# Side-chain preferences of a minibinder against a Corynebacterium aquilae protein

A methionine on one of the target's helices stands out at this site, ringed by side chains from the starting binder's first helix and its sheet. The target is a beta-lactamase-related domain-containing protein from Corynebacterium aquilae, possibly a single domain of it, and the minibinder has 65 residues.

Target sequence: MGAGVAQVVLDQPQAVQLGPLNFELPAGFTPARQREGWGPFTSTWERSVDGAVVEQVLAGELGTVESADSVRVIVHSALAMLFEGYQPGQPAQRELGEHATVEEMQFHFGEDGQDSGLLWLIADDQARVGVVVDARAAGQPLQAQPTIAASLLLH

Starting binder: SSSLEERLEEAKEILREENYDNYRIRFEDADDDDDDDDDEIDVYIFFYTDKGGILFKLVFRFRRR

The methionine is Met81, and beside its helix runs a target loop from Glu36 to Pro40, which pairs with the binder's third strand. All structures and effects on binding are computed, not measured. Substitutions are always in the binder, and each mutant is compared with the working design, the best up to that point.

## The first helix and the strand edge

The Ser2Lys/Leu8Tyr mutant is predicted to bind far more weakly than the starting design. Ser2 lay against target Glu84 and Leu8 against target Met81, but the mutant has no reliable pose. Tyrosine may be too bulky beside the methionine, though the two effects cannot be separated.

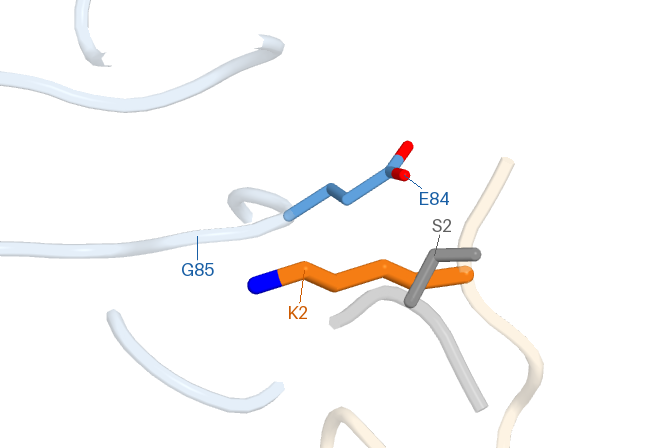
Ser2Lys near target Glu84 and Gly85, with the old side chain gray, the new one orange and target residues blue. Here and below, any dashes link polar atoms that lie close in one sampled model; the text goes by what most predictions agree on, which may be fewer bonds.

Once Ser2Ala/Ile14Gln is introduced, predicted binding tightens, and this mutant becomes the working design. Ala2 gives up contact with target Glu84, while Gln14 keeps target Ser77 and Tyr86 but leaves His76. Elsewhere, binder Arg7 gains a salt bridge to Glu84 and a hydrogen bond to the target's Leu82 backbone, and binder Val43 replaces Ile45 against Met81. The benefit may come from this resettling.

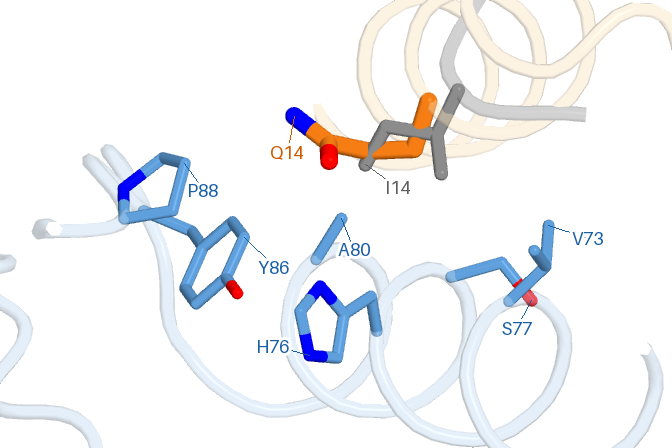
Ile14Gln among target His76, Ser77, Ala80 and Tyr86.

With Glu10Ala/Val59Phe in place, the target is predicted to be engaged better, and both substitutions are kept. Ala10 only grazes target Ala80, against which the glutamate rested. Val59 made backbone hydrogen bonds with target Trp38 and Gly39; Phe59 retains the Gly39 pairing and lies on Glu36 and Gly37. A flat ring plausibly suits the exposed backbone at a glycine, although its contribution is not isolated.

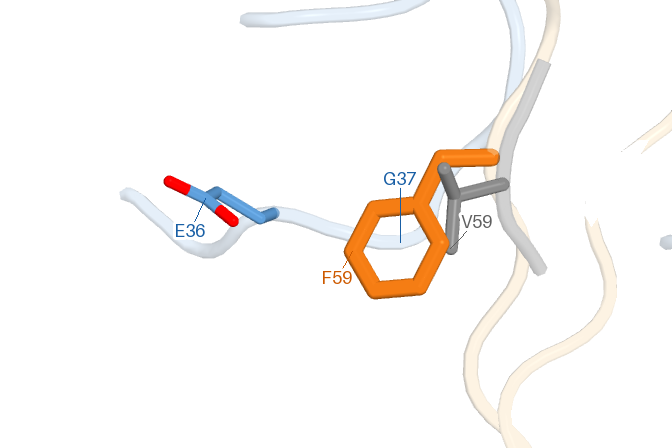
Val59Phe beside target Glu36 and Gly37.

The Ser1Arg/Leu15Ile mutant's predicted binding falls far below the working design's. Ser1 scarcely reached target Glu84, and Leu15 rested on target Ser77. No dependable pose emerges, and these modest contacts do not explain so large a loss.

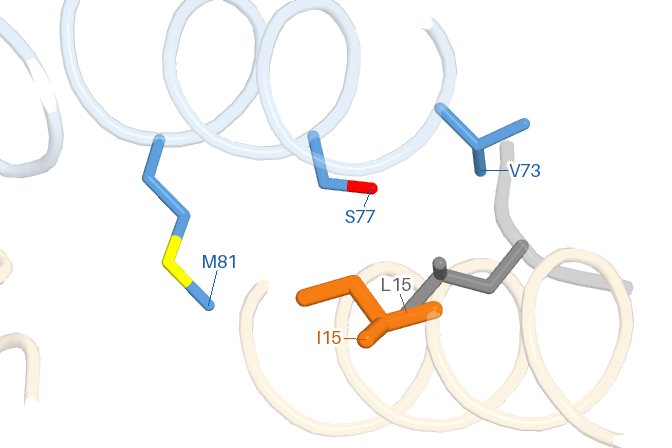
Leu15Ile near target Val73, Ser77 and Met81.

Once Leu15Ile/Phe46Glu is introduced, the design becomes a tighter binder in the prediction, and both changes carry forward. Ile15 keeps target Ser77 and adds Val73, a natural hydrophobic partner that binder Phe47 now also reaches. Position 46 has no consistent target contact with either side chain. Ile15 is evidently acceptable, which suggests that the preceding loss involved Arg1 or that particular combination.

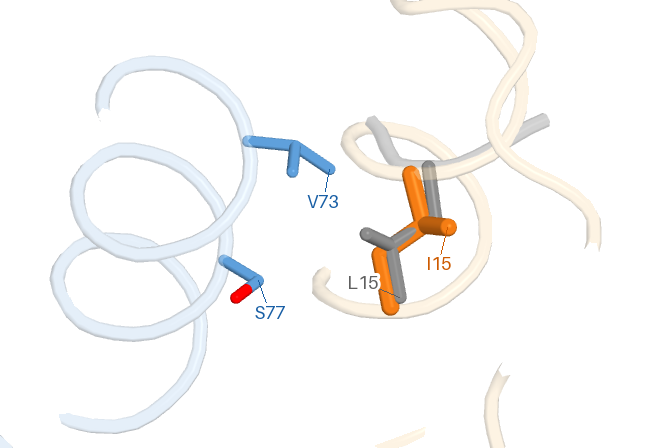
Leu15Ile against target Val73 and Ser77.

With Arg7Lys/Glu18Asp in place, predicted engagement is about the same, and the working design stands. Arg7 hydrogen-bonded to the backbone of target Met81 and Leu82, whereas Lys7 only brushes Ala80 and Met81. The shorter Asp18 keeps target Val73 but loses Arg72. The lost interactions therefore seem dispensable here.

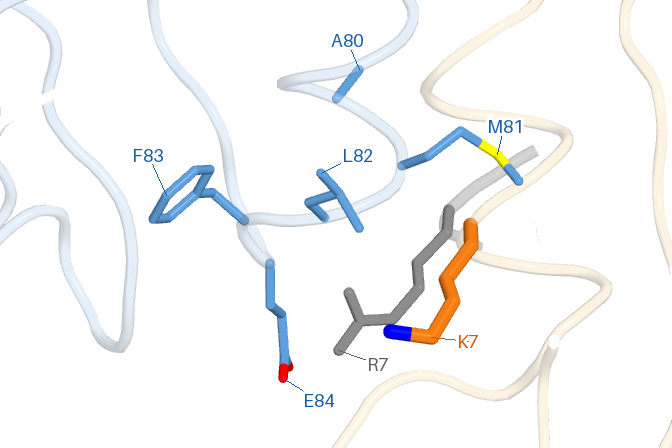
Arg7Lys near target Ala80, Met81, Leu82 and Glu84.

## Between the target's helix and its glycine-rich loop

The Phe60Arg/Arg61Lys mutant is predicted to underperform the working design by a wide margin. Phe60 sat among target Trp38, Gly39, Ala78, Met81 and Leu82, and the Arg61 backbone paired with target Gly37. The mutant finds no convincing pose, plausibly because it brings a charge into a nonpolar pocket.

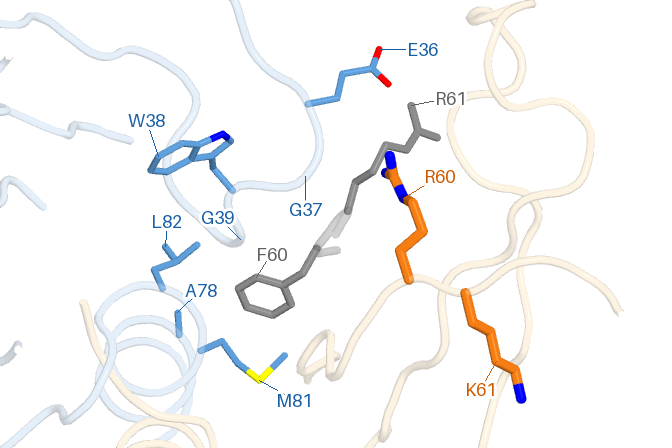
Phe60Arg/Arg61Lys laid onto the earlier design's pose, with target Gly37, Trp38, Met81 and Leu82.

Once Phe60Trp/Arg61Lys is introduced, the expected binding is much weaker. Trp60 touches target Ala78 and Met81 and hydrogen-bonds to the Gly37 backbone, but loses Trp38, Gly39 and Leu82. Lys61 lacks the backbone pairing that Arg61 made. The larger ring may fit poorly and disturb the strand, though Lys61 is common to both mutants and could share responsibility.

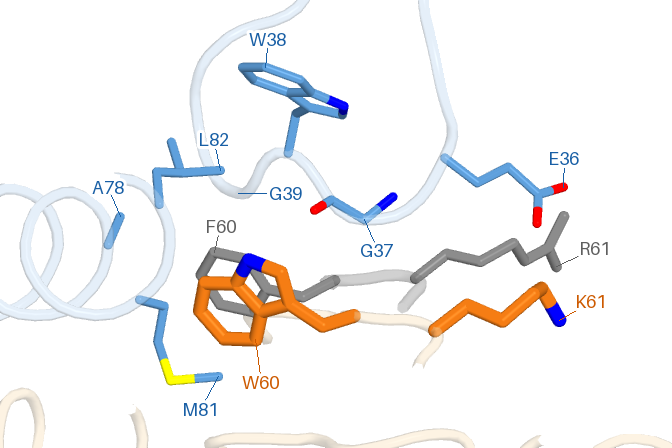
Phe60Trp/Arg61Lys with target Gly37, Trp38, Ala78 and Met81.

With Glu18Ile/Leu58Ile in place, the modelled engagement is far worse. Glu18 lay against target Arg72 and Val73, and Leu58 bridged the target's loop at Gly39 and Pro40 to its helix at Ile74 and Ala78. No pose is well defined. Branching next to the backbone may fit badly at position 58, but removing the acid near Arg72 could also matter.

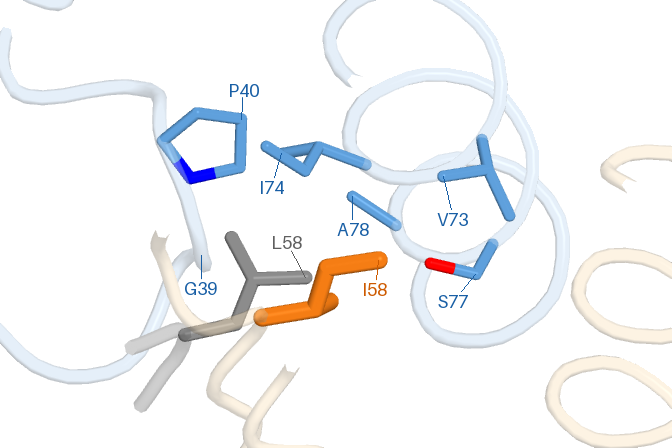
Leu58Ile laid onto the earlier design's pose, among target Gly39, Pro40, Ile74 and Ala78.

The Phe56Met/Leu58Tyr mutant's predicted binding parallels that of the working design, which is retained. Met56 keeps target Ile74 but loses Leu62, and Tyr58 holds Gly39, Pro40 and Ile74 while leaving Ala78. This patch appears to accept differently shaped side chains that still cover Ile74.

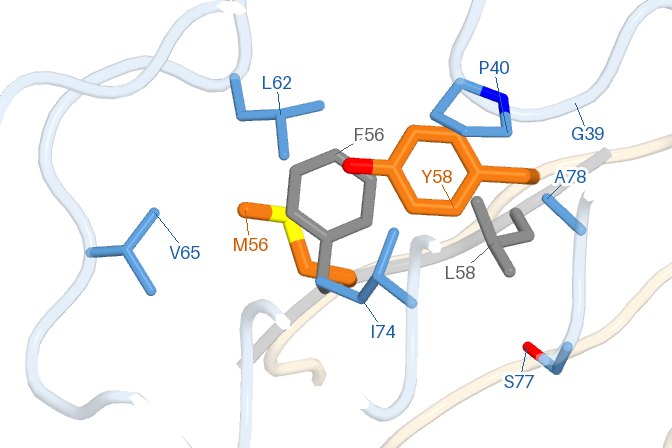
Phe56Met/Leu58Tyr with target Gly39, Pro40, Leu62 and Ile74.

## Along the target helix

Once Ala11Thr/Arg61Ala is introduced, predicted binding weakens. Thr11 keeps the alanine's contacts with target Ser77 and Met81 and adds a hydrogen bond to the Met81 backbone, while Ala61 still pairs with target Gly37. The contacts do not account for the decline, although threonine's poor helix propensity may contribute.

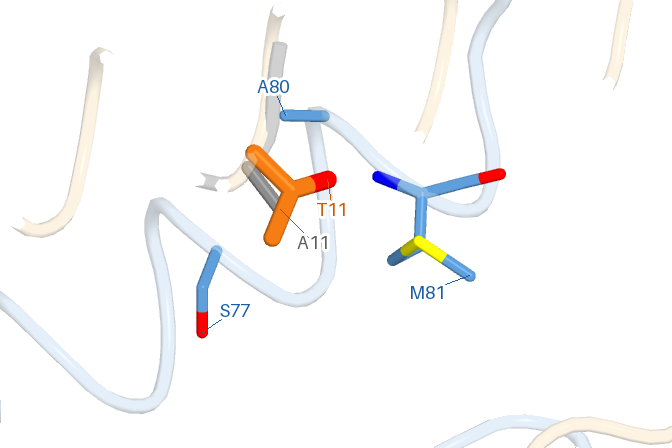
Ala11Thr against target Ser77, Ala80 and Met81.

With Gln14Tyr/Leu55His in place, the target is expected to be engaged less well. Tyr14 keeps target Tyr86 but trades His76 for Ala80 and Pro88. Leu55 merely skimmed target Ser70, and His55 adds only glancing contacts with Val65, Glu66 and Ile74. Reaching more of the surface brings no apparent benefit.

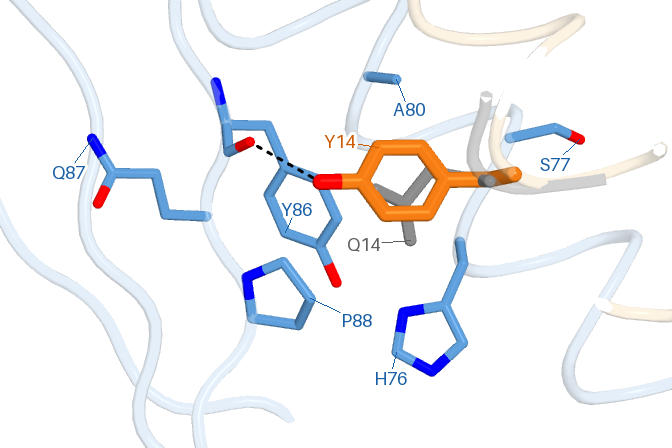
Gln14Tyr among target His76, Ala80, Tyr86 and Pro88.

The Arg7His/Arg61Thr mutant's computed binding lags far behind the working design's. Arg7 engaged target Met81 and Leu82, and Arg61 paired with target Gly37, but the mutant cannot be placed with confidence. Since lysine was tolerated at position 7, histidine may lack the necessary reach or positive charge; Thr61 is also a possible cause.

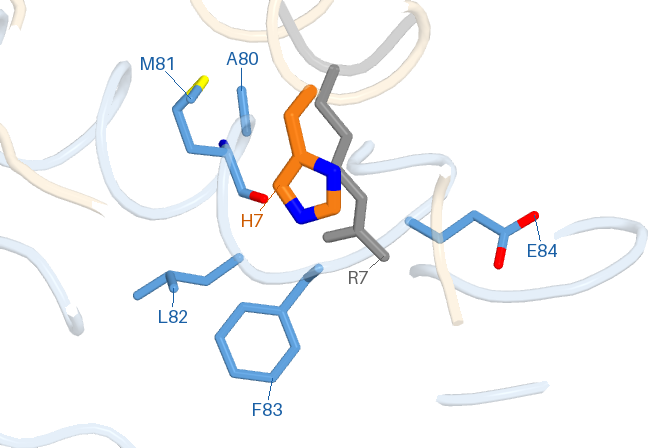
Arg7His laid onto the earlier design's pose, near target Met81, Leu82 and Glu84.

## The sheet face and the helix start

Once Val43His/Phe47Tyr is introduced, the design is predicted to be a far weaker binder. Val43 contacted target Met81, and Phe47 covered target Val73 and Ile74. Both substitutions bring polar groups to hydrophobic contacts, which may explain why no reliable pose remains.

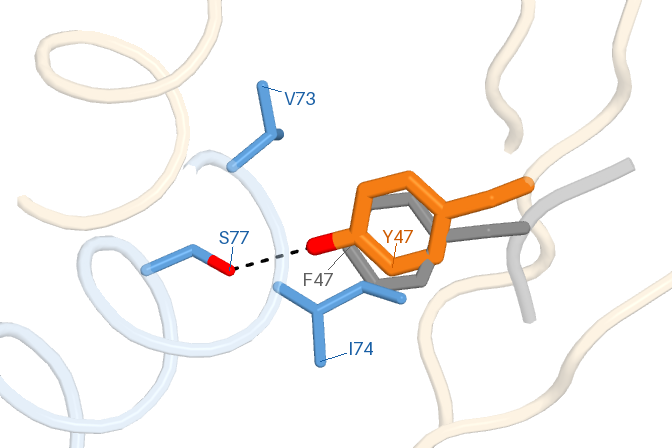
Phe47Tyr near target Val73, Ile74 and Ser77.

With Val43Leu/Phe60Ile in place, predicted engagement is much worse. Both original residues touched target Met81, and the mutant has no settled pose. Hydrophobicity alone thus seems insufficient: isoleucine may not fill the phenylalanine's pocket, or the longer leucine may crowd the methionine.

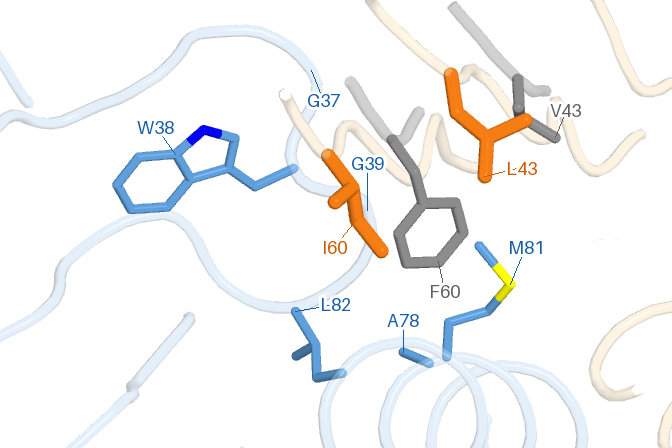
Val43Leu/Phe60Ile with target Trp38, Ala78, Met81 and Leu82.

The Phe56Tyr/Arg61Thr mutant roughly matches the working design in predicted binding and is not adopted. Tyr56 preserves the contacts with target Leu62 and Ile74, and Thr61 keeps the backbone bond to target Gly37. Tolerance of Thr61 here points to His7 as the likelier problem in Arg7His/Arg61Thr.

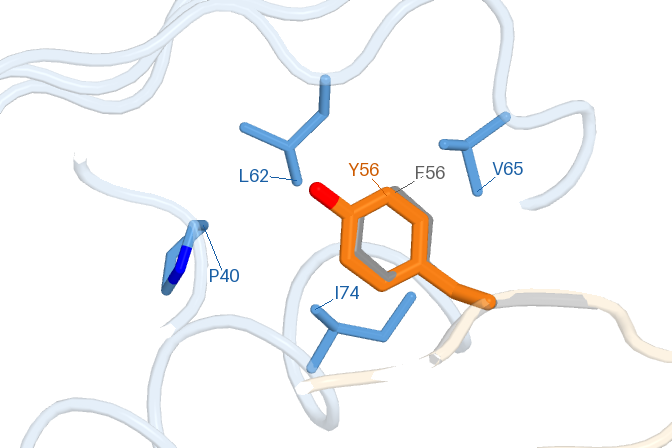
Phe56Tyr beside target Pro40, Leu62, Val65 and Ile74.

Once Ala2Leu/Leu8Val is introduced, predicted binding is neither tighter nor weaker, so the working design stays. In that design Ala2 touches target Glu84 and hydrogen-bonds to it through the backbone. Leu2 does neither, suggesting that this contact is optional, while Val8 still meets target Met81.

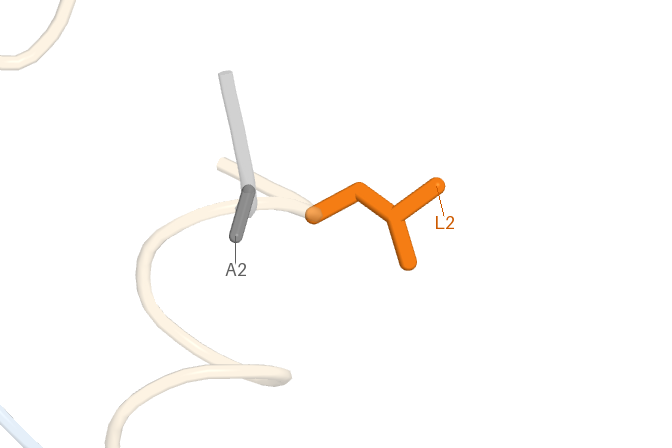
Ala2Leu with the old binder laid onto the new pose, where no target residue is close enough to be drawn.

## The interface as a whole

The best design combines Ser2Ala/Glu10Ala/Ile14Gln/Leu15Ile/Phe46Glu/Val59Phe. It has a confidently modelled interface and is predicted to bind far better than the start.

Final binder: SASLEERLEAAKEQIREENYDNYRIRFEDADDDDDDDDDEIDVYIEFYTDKGGILFKLFFRFRRR

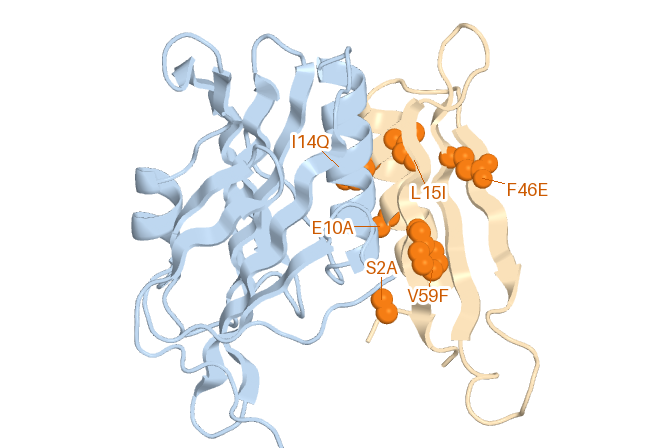
The final complex, with the target pale blue, the binder pale orange and side chains that differ from the start as orange spheres.

The predictions favor a close-fitting nonpolar enclosure for target Met81, formed by binder Leu8, Ala11, Val43, Ile45, Phe60 and Phe62. Every mutant that replaces Phe60 or Val43 fares far worse, although none changes either alone. Position 8 accepts leucine or valine, position 11 does best as alanine, and position 7 suits a long, positively charged side chain.

Target Val73 and Ile74 call for hydrophobic cover from binder Ile15, Phe47, Phe56 and Leu58, with room for methionine or tyrosine at 56 and tyrosine at 58. Along the target's glycine-rich loop, the favored design pairs the backbone of binder positions 59 and 61 with Gly39 and Gly37 and lays Phe59 over the edge. Near the target helix, it has glutamine at 14 and an acidic residue at 18.

Because substitutions come in pairs, the cautions are inferences. The predictions argue against charge or a changed shape at binder position 60, polar groups at 43 and 47, bulky rings at 8 and 14, histidine at 7, and isoleucine at 18 and 58 together.